The target is an SCP2 domain-containing protein from Vagococcus.

Target sequence: MLEERRKAEMISHELLRYFFTQRTKGIQMSIVFEDNQFVVTVQGEMANSPQDLEDFTWLLSVERDPDLDEYAEGLVGTHHEAEDFALLGIMTDKAEVDFTEGKLTVKLYRAFLFQK

Starting nanobody, numbered sequentially along the chain: EVQLVESGGGLVQAGESLRLSCAASGSLDGFSLIGWYRQPPGKQREGVAAIIRQIVLLYAESVKGRFAISKANAKNTVYLQMNSLRPEDTAVYYCKVNLQGVSYWGQGTQVTVSS

This is the structural model for those sequences.
Amino acid sequence: MLEERRKAEMISHELLRYFFTQRTKGIQMSIVFEDNQFVVTVQGEMANSPQDLEDFTWLLSVERDPDLDEYAEGLVGTHHEAEDFALLGIMTDKAEVDFTEGKLTVKLYRAFLFQK
Amino acid sequence: EVQLVESGGGLVQAGESLRLSCAASGSLDGFSLIGWYRQPPGKQREGVAAIIRQIVLLYAESVKGRFAISKANAKNTVYLQMNSLRPEDTAVYYCKVNLQGVSYWGQGTQVTVSS
């Protein structure tokens, strides 16, 4: 569980970096630990949908690969190329991206592979 | 400073295969992204397949199981194998690489799939 809390922190930090590249009036974040997974949600208000949102969403769709968790952790926060958002995909099972009425919402889901 | 030249496009019938090539002017080793994008008629350009950080493979959902990206480092060349082609795959296909935060694009090759 301590390892999963560290994962949630790193995932949240990297997801926040995407929102900081946008002109947002404010950011709300939640991290919820459930019985079998955690969910990171970041929401931000902005006038227009980001121009790079389709590419961002595609990068998040990279299939999770637990064998690469340490590789992804080694790169998160050290290099900030746009394609590095794929590191979030490697570490998460599901991503939901929604832009509705000036609000961008991103949810990232990560299932625990072992019991708490 | 990076030049990319695509080839291998053409007209094919549905169900056939094509292999696209993208020759780079230098080594592939420095690219943080190597990818194929396509622009269907009247639509925005979309991602098809990519190699990220030399290890992570990414495919558009519509092409999974049918397309395969690969590279030959010795030839500085990237490939897209396209199997079981459909009319919906009709597009101009572009090669793209990212180097040190800068994207470089090829000029594109036309793929047309007839029913």

All structures and changes in binding described here are computer predictions, not laboratory measurements.

What happens when the binder takes L33→G and Y59→F?

Predicted binding is weaker than for the starting design, which remains the reference. There, L33 in CDR1 rests against the target's E83, and Y59 in CDR2 makes a backbone hydrogen bond to the target's W58. The mutant has no reliable pose. Glycine removes a packing surface and phenylalanine removes a hydroxyl, and either loss could matter.

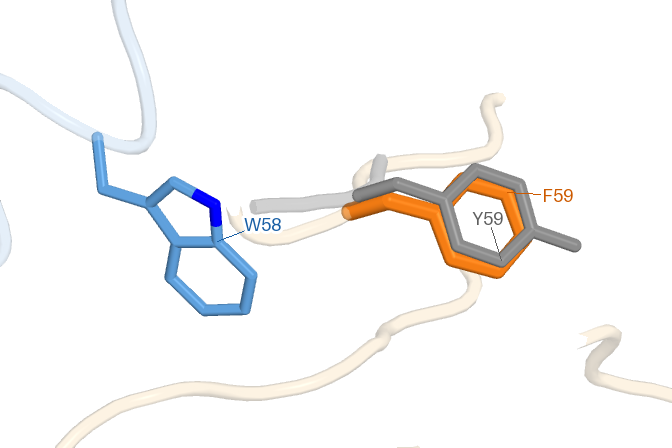
Y59→F is shown beside the target's W58, with the old side chain gray, the new one orange and the target residue blue. The close-ups each come from a single predicted structure, whose polar contacts are dashed; the text goes by what most predictions agree on, which may be fewer bonds.

How do L33→N and I52→V fare together?

The mutant ranks far lower and cannot be placed with confidence. Both original side chains touch the target's E83, and I52 in CDR2 also meets its A86. Making one polar and shortening the other may loosen the fit around that glutamate.

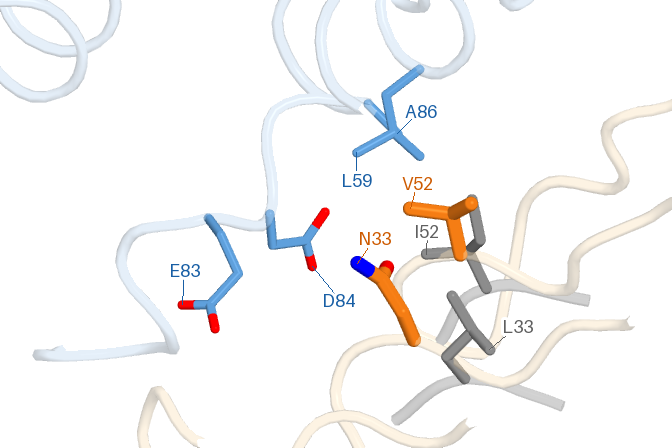
I52→V and L33→N appear with the target's L59, E83, D84 and A86.

What about I55→S with N98→L?

Predicted affinity decreases sharply. In the reference, I55 in CDR2 lies against the target's Y71, while N98 in CDR3 hydrogen bonds to the target's E83. The new contacts are uncertain, but serine offers an aromatic ring little surface, and a leucine side chain cannot donate a hydrogen bond.

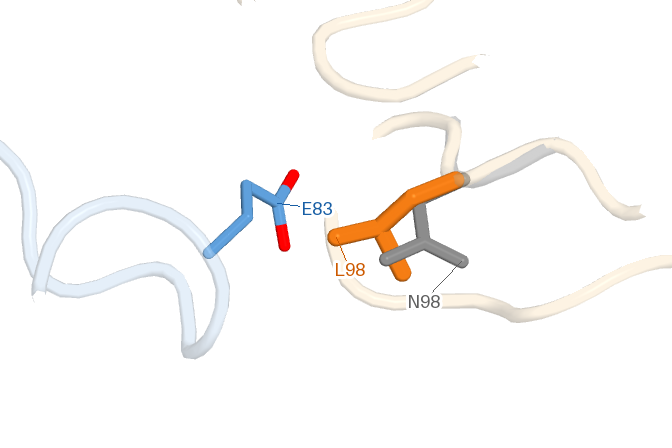
N98→L is laid onto the reference pose next to the target's E83.

Where do R53→L and L58→G leave the design?

It ranks lower, with no dependable binding geometry. Both positions are in CDR2: R53 forms a salt bridge with the target's D84, and L58 sits against the target's W58, L59 and V62. The mutant gives up a charge and a hydrophobic side chain at once, so their effects cannot be separated.

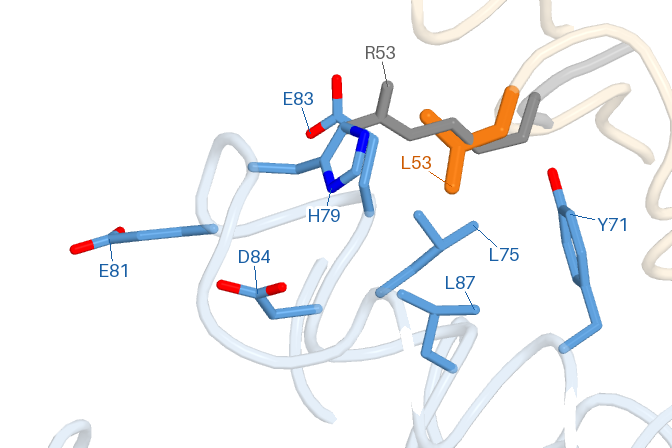
R53→L is shown among target residues including H79, E83, D84 and L87.

What is the effect of two tyrosines, V56→Y and Q100→Y?

Binding is predicted to be weaker. V56 in CDR2 fits against the target's V62 and I90, whereas Q100 in CDR3 only grazes its E81. A large ring with a polar tip may suit the first site poorly, though the mutant's placement is too uncertain to show this.

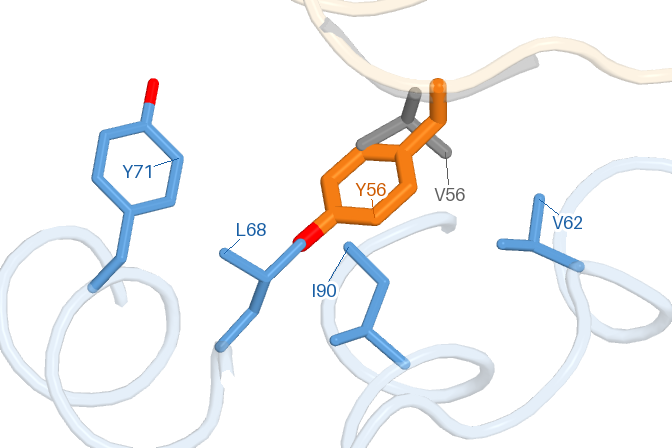
V56→Y appears with the target's V62, L68, Y71 and I90.

How does the binder respond to S32→D and G101→Y?

Its predicted affinity decreases, and no clear pose emerges. S32 in CDR1 hydrogen bonds to the target's E83, so aspartate would bring two negative charges together. G101 in CDR3 makes a backbone hydrogen bond to the target's E81, which might depend on glycine's flexibility.

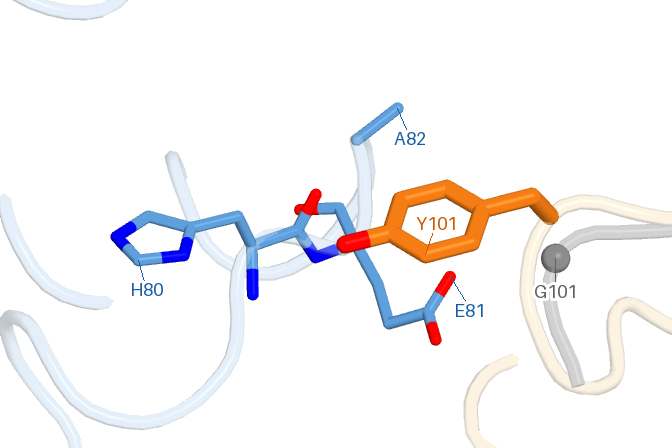
G101→Y is overlaid on the reference pose near the target's H80, E81 and A82.

What if CDR2 receives I52→Y and L58→W?

The result ranks far lower. The reference sets I52 against the target's E83 and A86, and L58 against its W58, L59 and V62. Two bulky rings may overfill these spaces, an inference from size alone because the mutant has no settled position on the target.

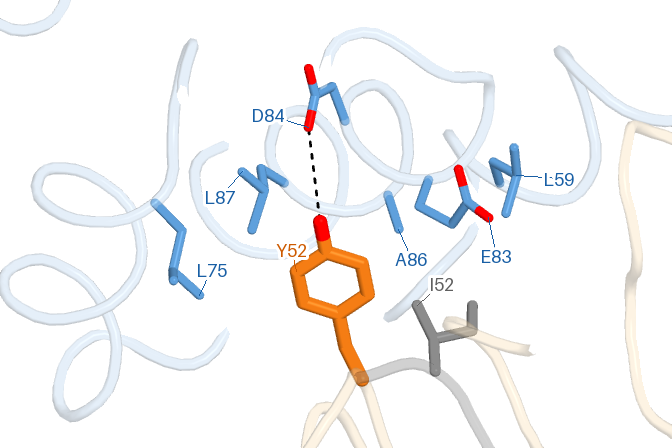
I52→Y is drawn with target residues including L59, E83, A86 and L87.

What comes of pairing I52→T with N98→R?

Predicted binding is much weaker, and the pose is unreliable. The binder's I52 and N98 both contact the target's E83. Arginine could in principle pair with that glutamate, but it may be too long for a site that fits asparagine, while threonine offers less hydrophobic surface than isoleucine.

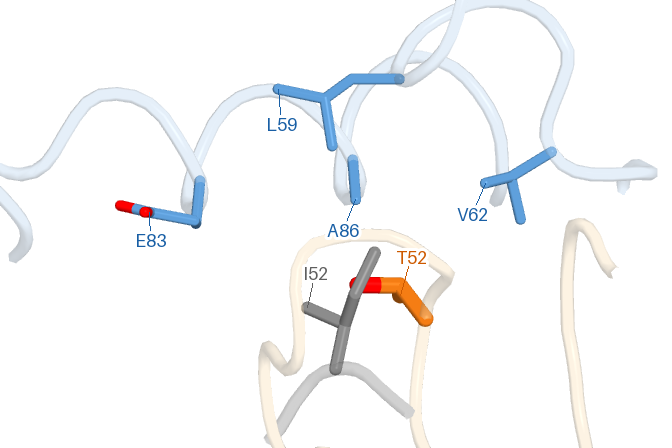
I52→T is shown near the target's L59, V62, E83 and A86.

How does a mutant with L33→M and V56→F compare?

It ranks lower than the reference. Methionine puts a more flexible chain where L33 meets the target's E83, and phenylalanine puts a ring where V56 meets its V62 and I90. No trustworthy contacts are available, but the result echoes the earlier mutant with tyrosine at binder position 56.

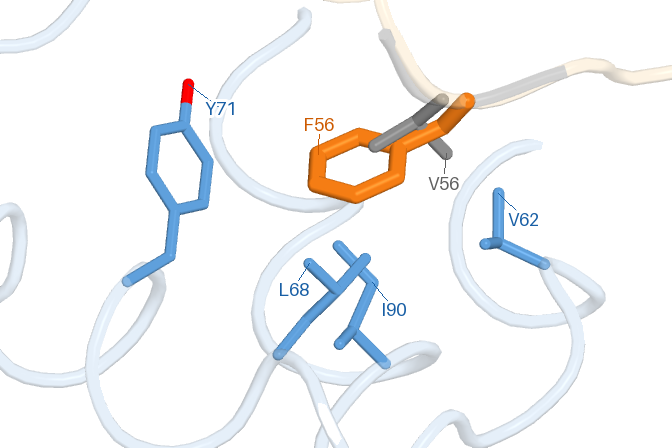
V56→F appears beside the target's V62, L68, Y71 and I90.

And I52→V combined with L58→W?

Predicted affinity decreases greatly, again without a well-defined complex. Valine trims the side chain facing the target's E83 and A86, and tryptophan enlarges the one facing its W58, L59 and V62. Each change has already appeared in a mutant ranking far lower, so either or both may be responsible.

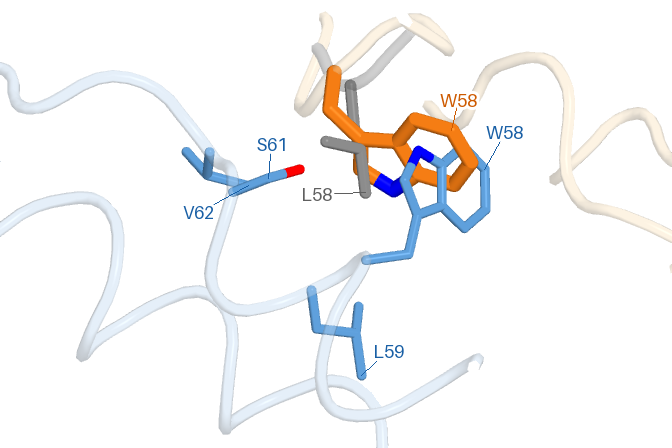
L58→W is superimposed on the reference pose with the target's W58, L59, S61 and V62.

What do G30→E and L33→F do in CDR1?

Predicted binding is stronger, and this mutant becomes the reference, carrying both changes forward. Binder position 30 has no consistent target contact before or after. F33 lies against the target's E83, as leucine does. Its broad, rigid ring may fill that space better than leucine, glycine, asparagine or methionine, but the contacts alone do not explain the gain or show which change supplies it.

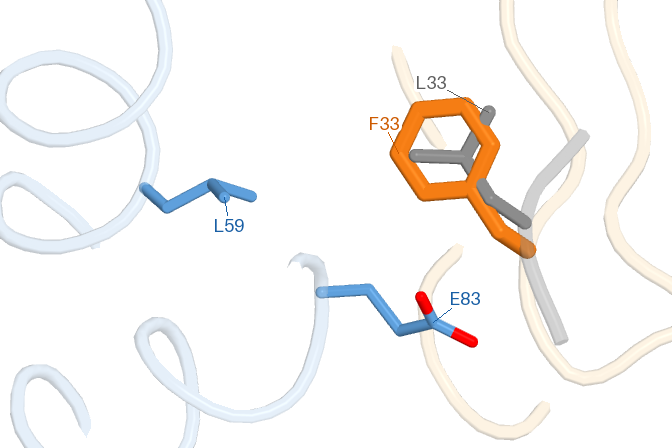
L33→F is shown with the target's L59 and E83.

What follows from adding S32→R and V56→F?

The mutant ranks far lower than the new reference. R32 trades serine's hydrogen bond to the target's E83 for packing against its E81 and E83 and a salt bridge to its D84. F56 keeps the target's I90 but leaves V62 for L68 and Y71. Elsewhere, the binder's R53 gains a hydrogen bond to the target's Y71, and the binder's I52 loses touch with E83. The new contacts apparently do not make up for those displaced.

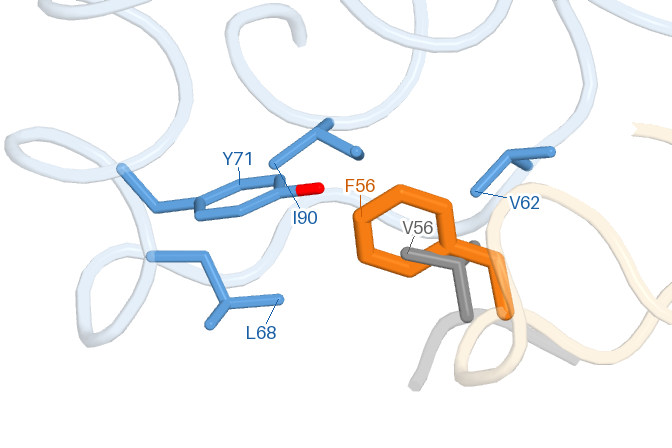
V56→F is drawn among the target's V62, L68, Y71 and I90.

How do I52→V and Y59→F affect the design?

Predicted affinity decreases. V52 still reaches the target's E83 and A86, though with one carbon fewer. F59 only brushes the target's W58, and the backbone hydrogen bond is gone. Since phenylalanine has the same backbone as tyrosine, that loss suggests a local shift, which either change could cause.

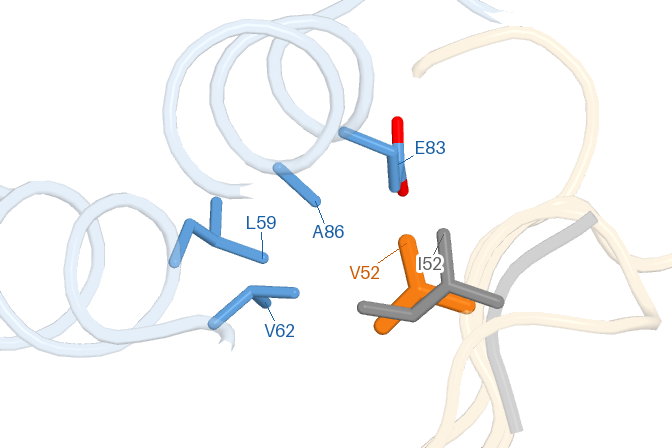
I52→V appears with the target's L59, V62, E83 and A86.

What happens with L58→M and N98→S?

Binding is predicted to be far weaker, and the mutant cannot be positioned reliably. Methionine is more flexible than the leucine that meets the target's W58, L59 and V62. Serine can donate a hydrogen bond, but it may be too short to reach the target's E83 as N98 does.

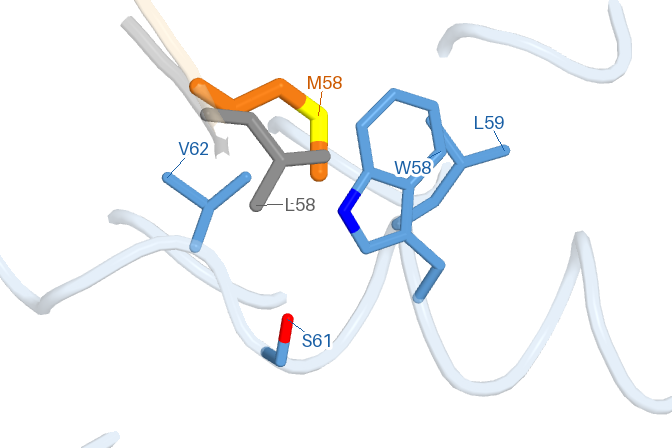
L58→M is shown beside the target's W58, L59, S61 and V62.

What if L58→M comes with S32→K instead?

This mutant also ranks far lower, with its pose unresolved. Lysine complements the charge of the target's E83, yet may not fit where the small S32 hydrogen bonds to it. Methionine, facing the patch around the target's W58, is shared with the previous mutant and could also account for the drop.

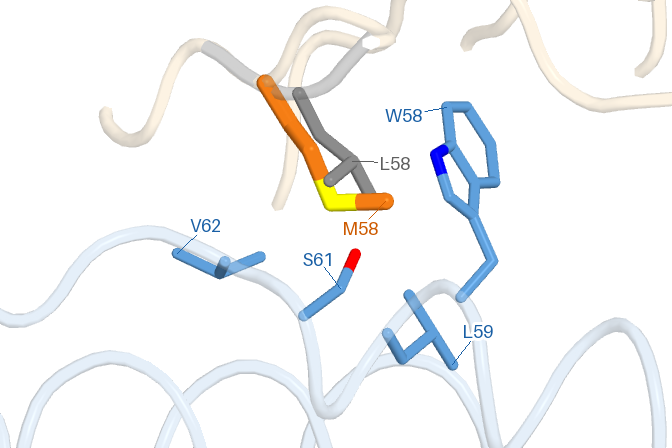
This mutant's L58→M is drawn with the target's W58, L59, S61 and V62.

Where does a mutant with V56→I and L58→H stand?

It ranks higher and becomes the reference, so both changes stay. I56 keeps valine's contacts with the target's V62 and I90 and adds a carbon. H58 still lies against the target's W58 and V62, exchanges L59 for S61, and forms hydrogen bonds to S61 and W58, including the latter's backbone. The binder's framework residue Y37 also gains a hydrogen bond to the target's D55. Histidine plausibly suits this helix by combining a compact ring with polar atoms, although its contribution is not isolated.

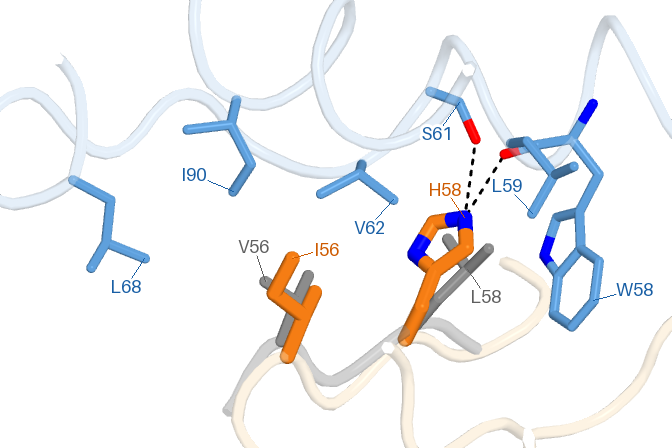
L58→H and V56→I appear with the target's W58, L59, S61, V62, L68 and I90.

What is the result of R53→L with Q100→S?

Predicted affinity increases, and both changes are kept. L53 gives up the salt bridge to the target's D84, retains its H79 and adds packing against its E83 and L87. Binder position 100 holds no steady contact with either side chain. Elsewhere, the binder's S32 and F33 gain packing against the target's E83 and A82 respectively, while the binder's A50 loses the target's W58. Closer packing may outweigh the lost charge pair. The earlier decline with R53→L may therefore reflect its partner, L58→G, or the different reference.

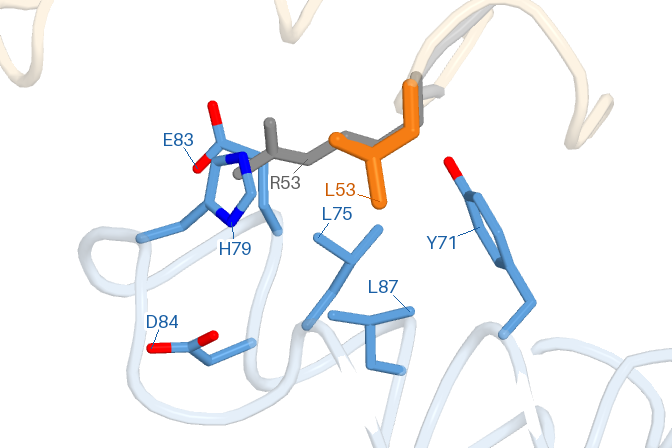
R53→L is shown with the target's Y71, L75, H79, E83, D84 and L87.

Which design ranks highest overall?

The last mutant does, ranking far higher than the start, with a confidently predicted interface. It carries G30→E, L33→F, R53→L, V56→I, L58→H and Q100→S.

Final sequence: EVQLVESGGGLVQAGESLRLSCAASGSLDEFSFIGWYRQPPGKQREGVAAIILQIILHYAESVKGRFAISKANAKNTVYLQMNSLRPEDTAVYYCKVNLSGVSYWGQGTQVTVSS

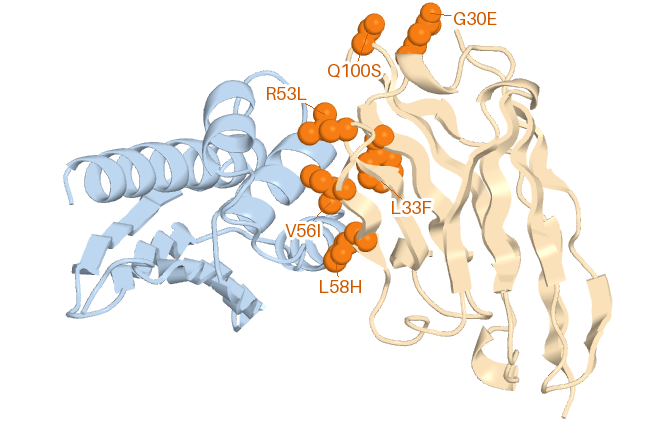
The whole final complex shows the target in pale blue and the binder in pale orange, with side chains that differ from the start as orange spheres.

What does this target want from a binder?

The predictions favor a close fit around the target's E83. The binder's S32 and N98 supply hydrogen bonds from short, neutral side chains, while hydrophobic I52 and L53 touch that glutamate and the target's nearby H79, A86 and L87. The binder's aromatic F33 covers the target's A82.

Around the target's W58, they favor a compact, hydrogen-bonding histidine at binder position 58, supported by the binder's Y37 and Y59. The binder's branched I55 and I56 cover the target's V62, L68, Y71 and I90. Binder positions 30 and 100 have no clear role at the interface.

The predictions argue against charges at binder position 32, replacing I52 or N98, aromatic rings at 56, and glycine, methionine or tryptophan at 58. Mutants with glycine, asparagine or methionine at 33, serine at 55 or phenylalanine at 59 also rank lower. Because every mutant carries two changes, each preference is an inference, but together they point to snug packing and well-placed hydrogen bonds over added bulk or positive charge, even on this acidic surface.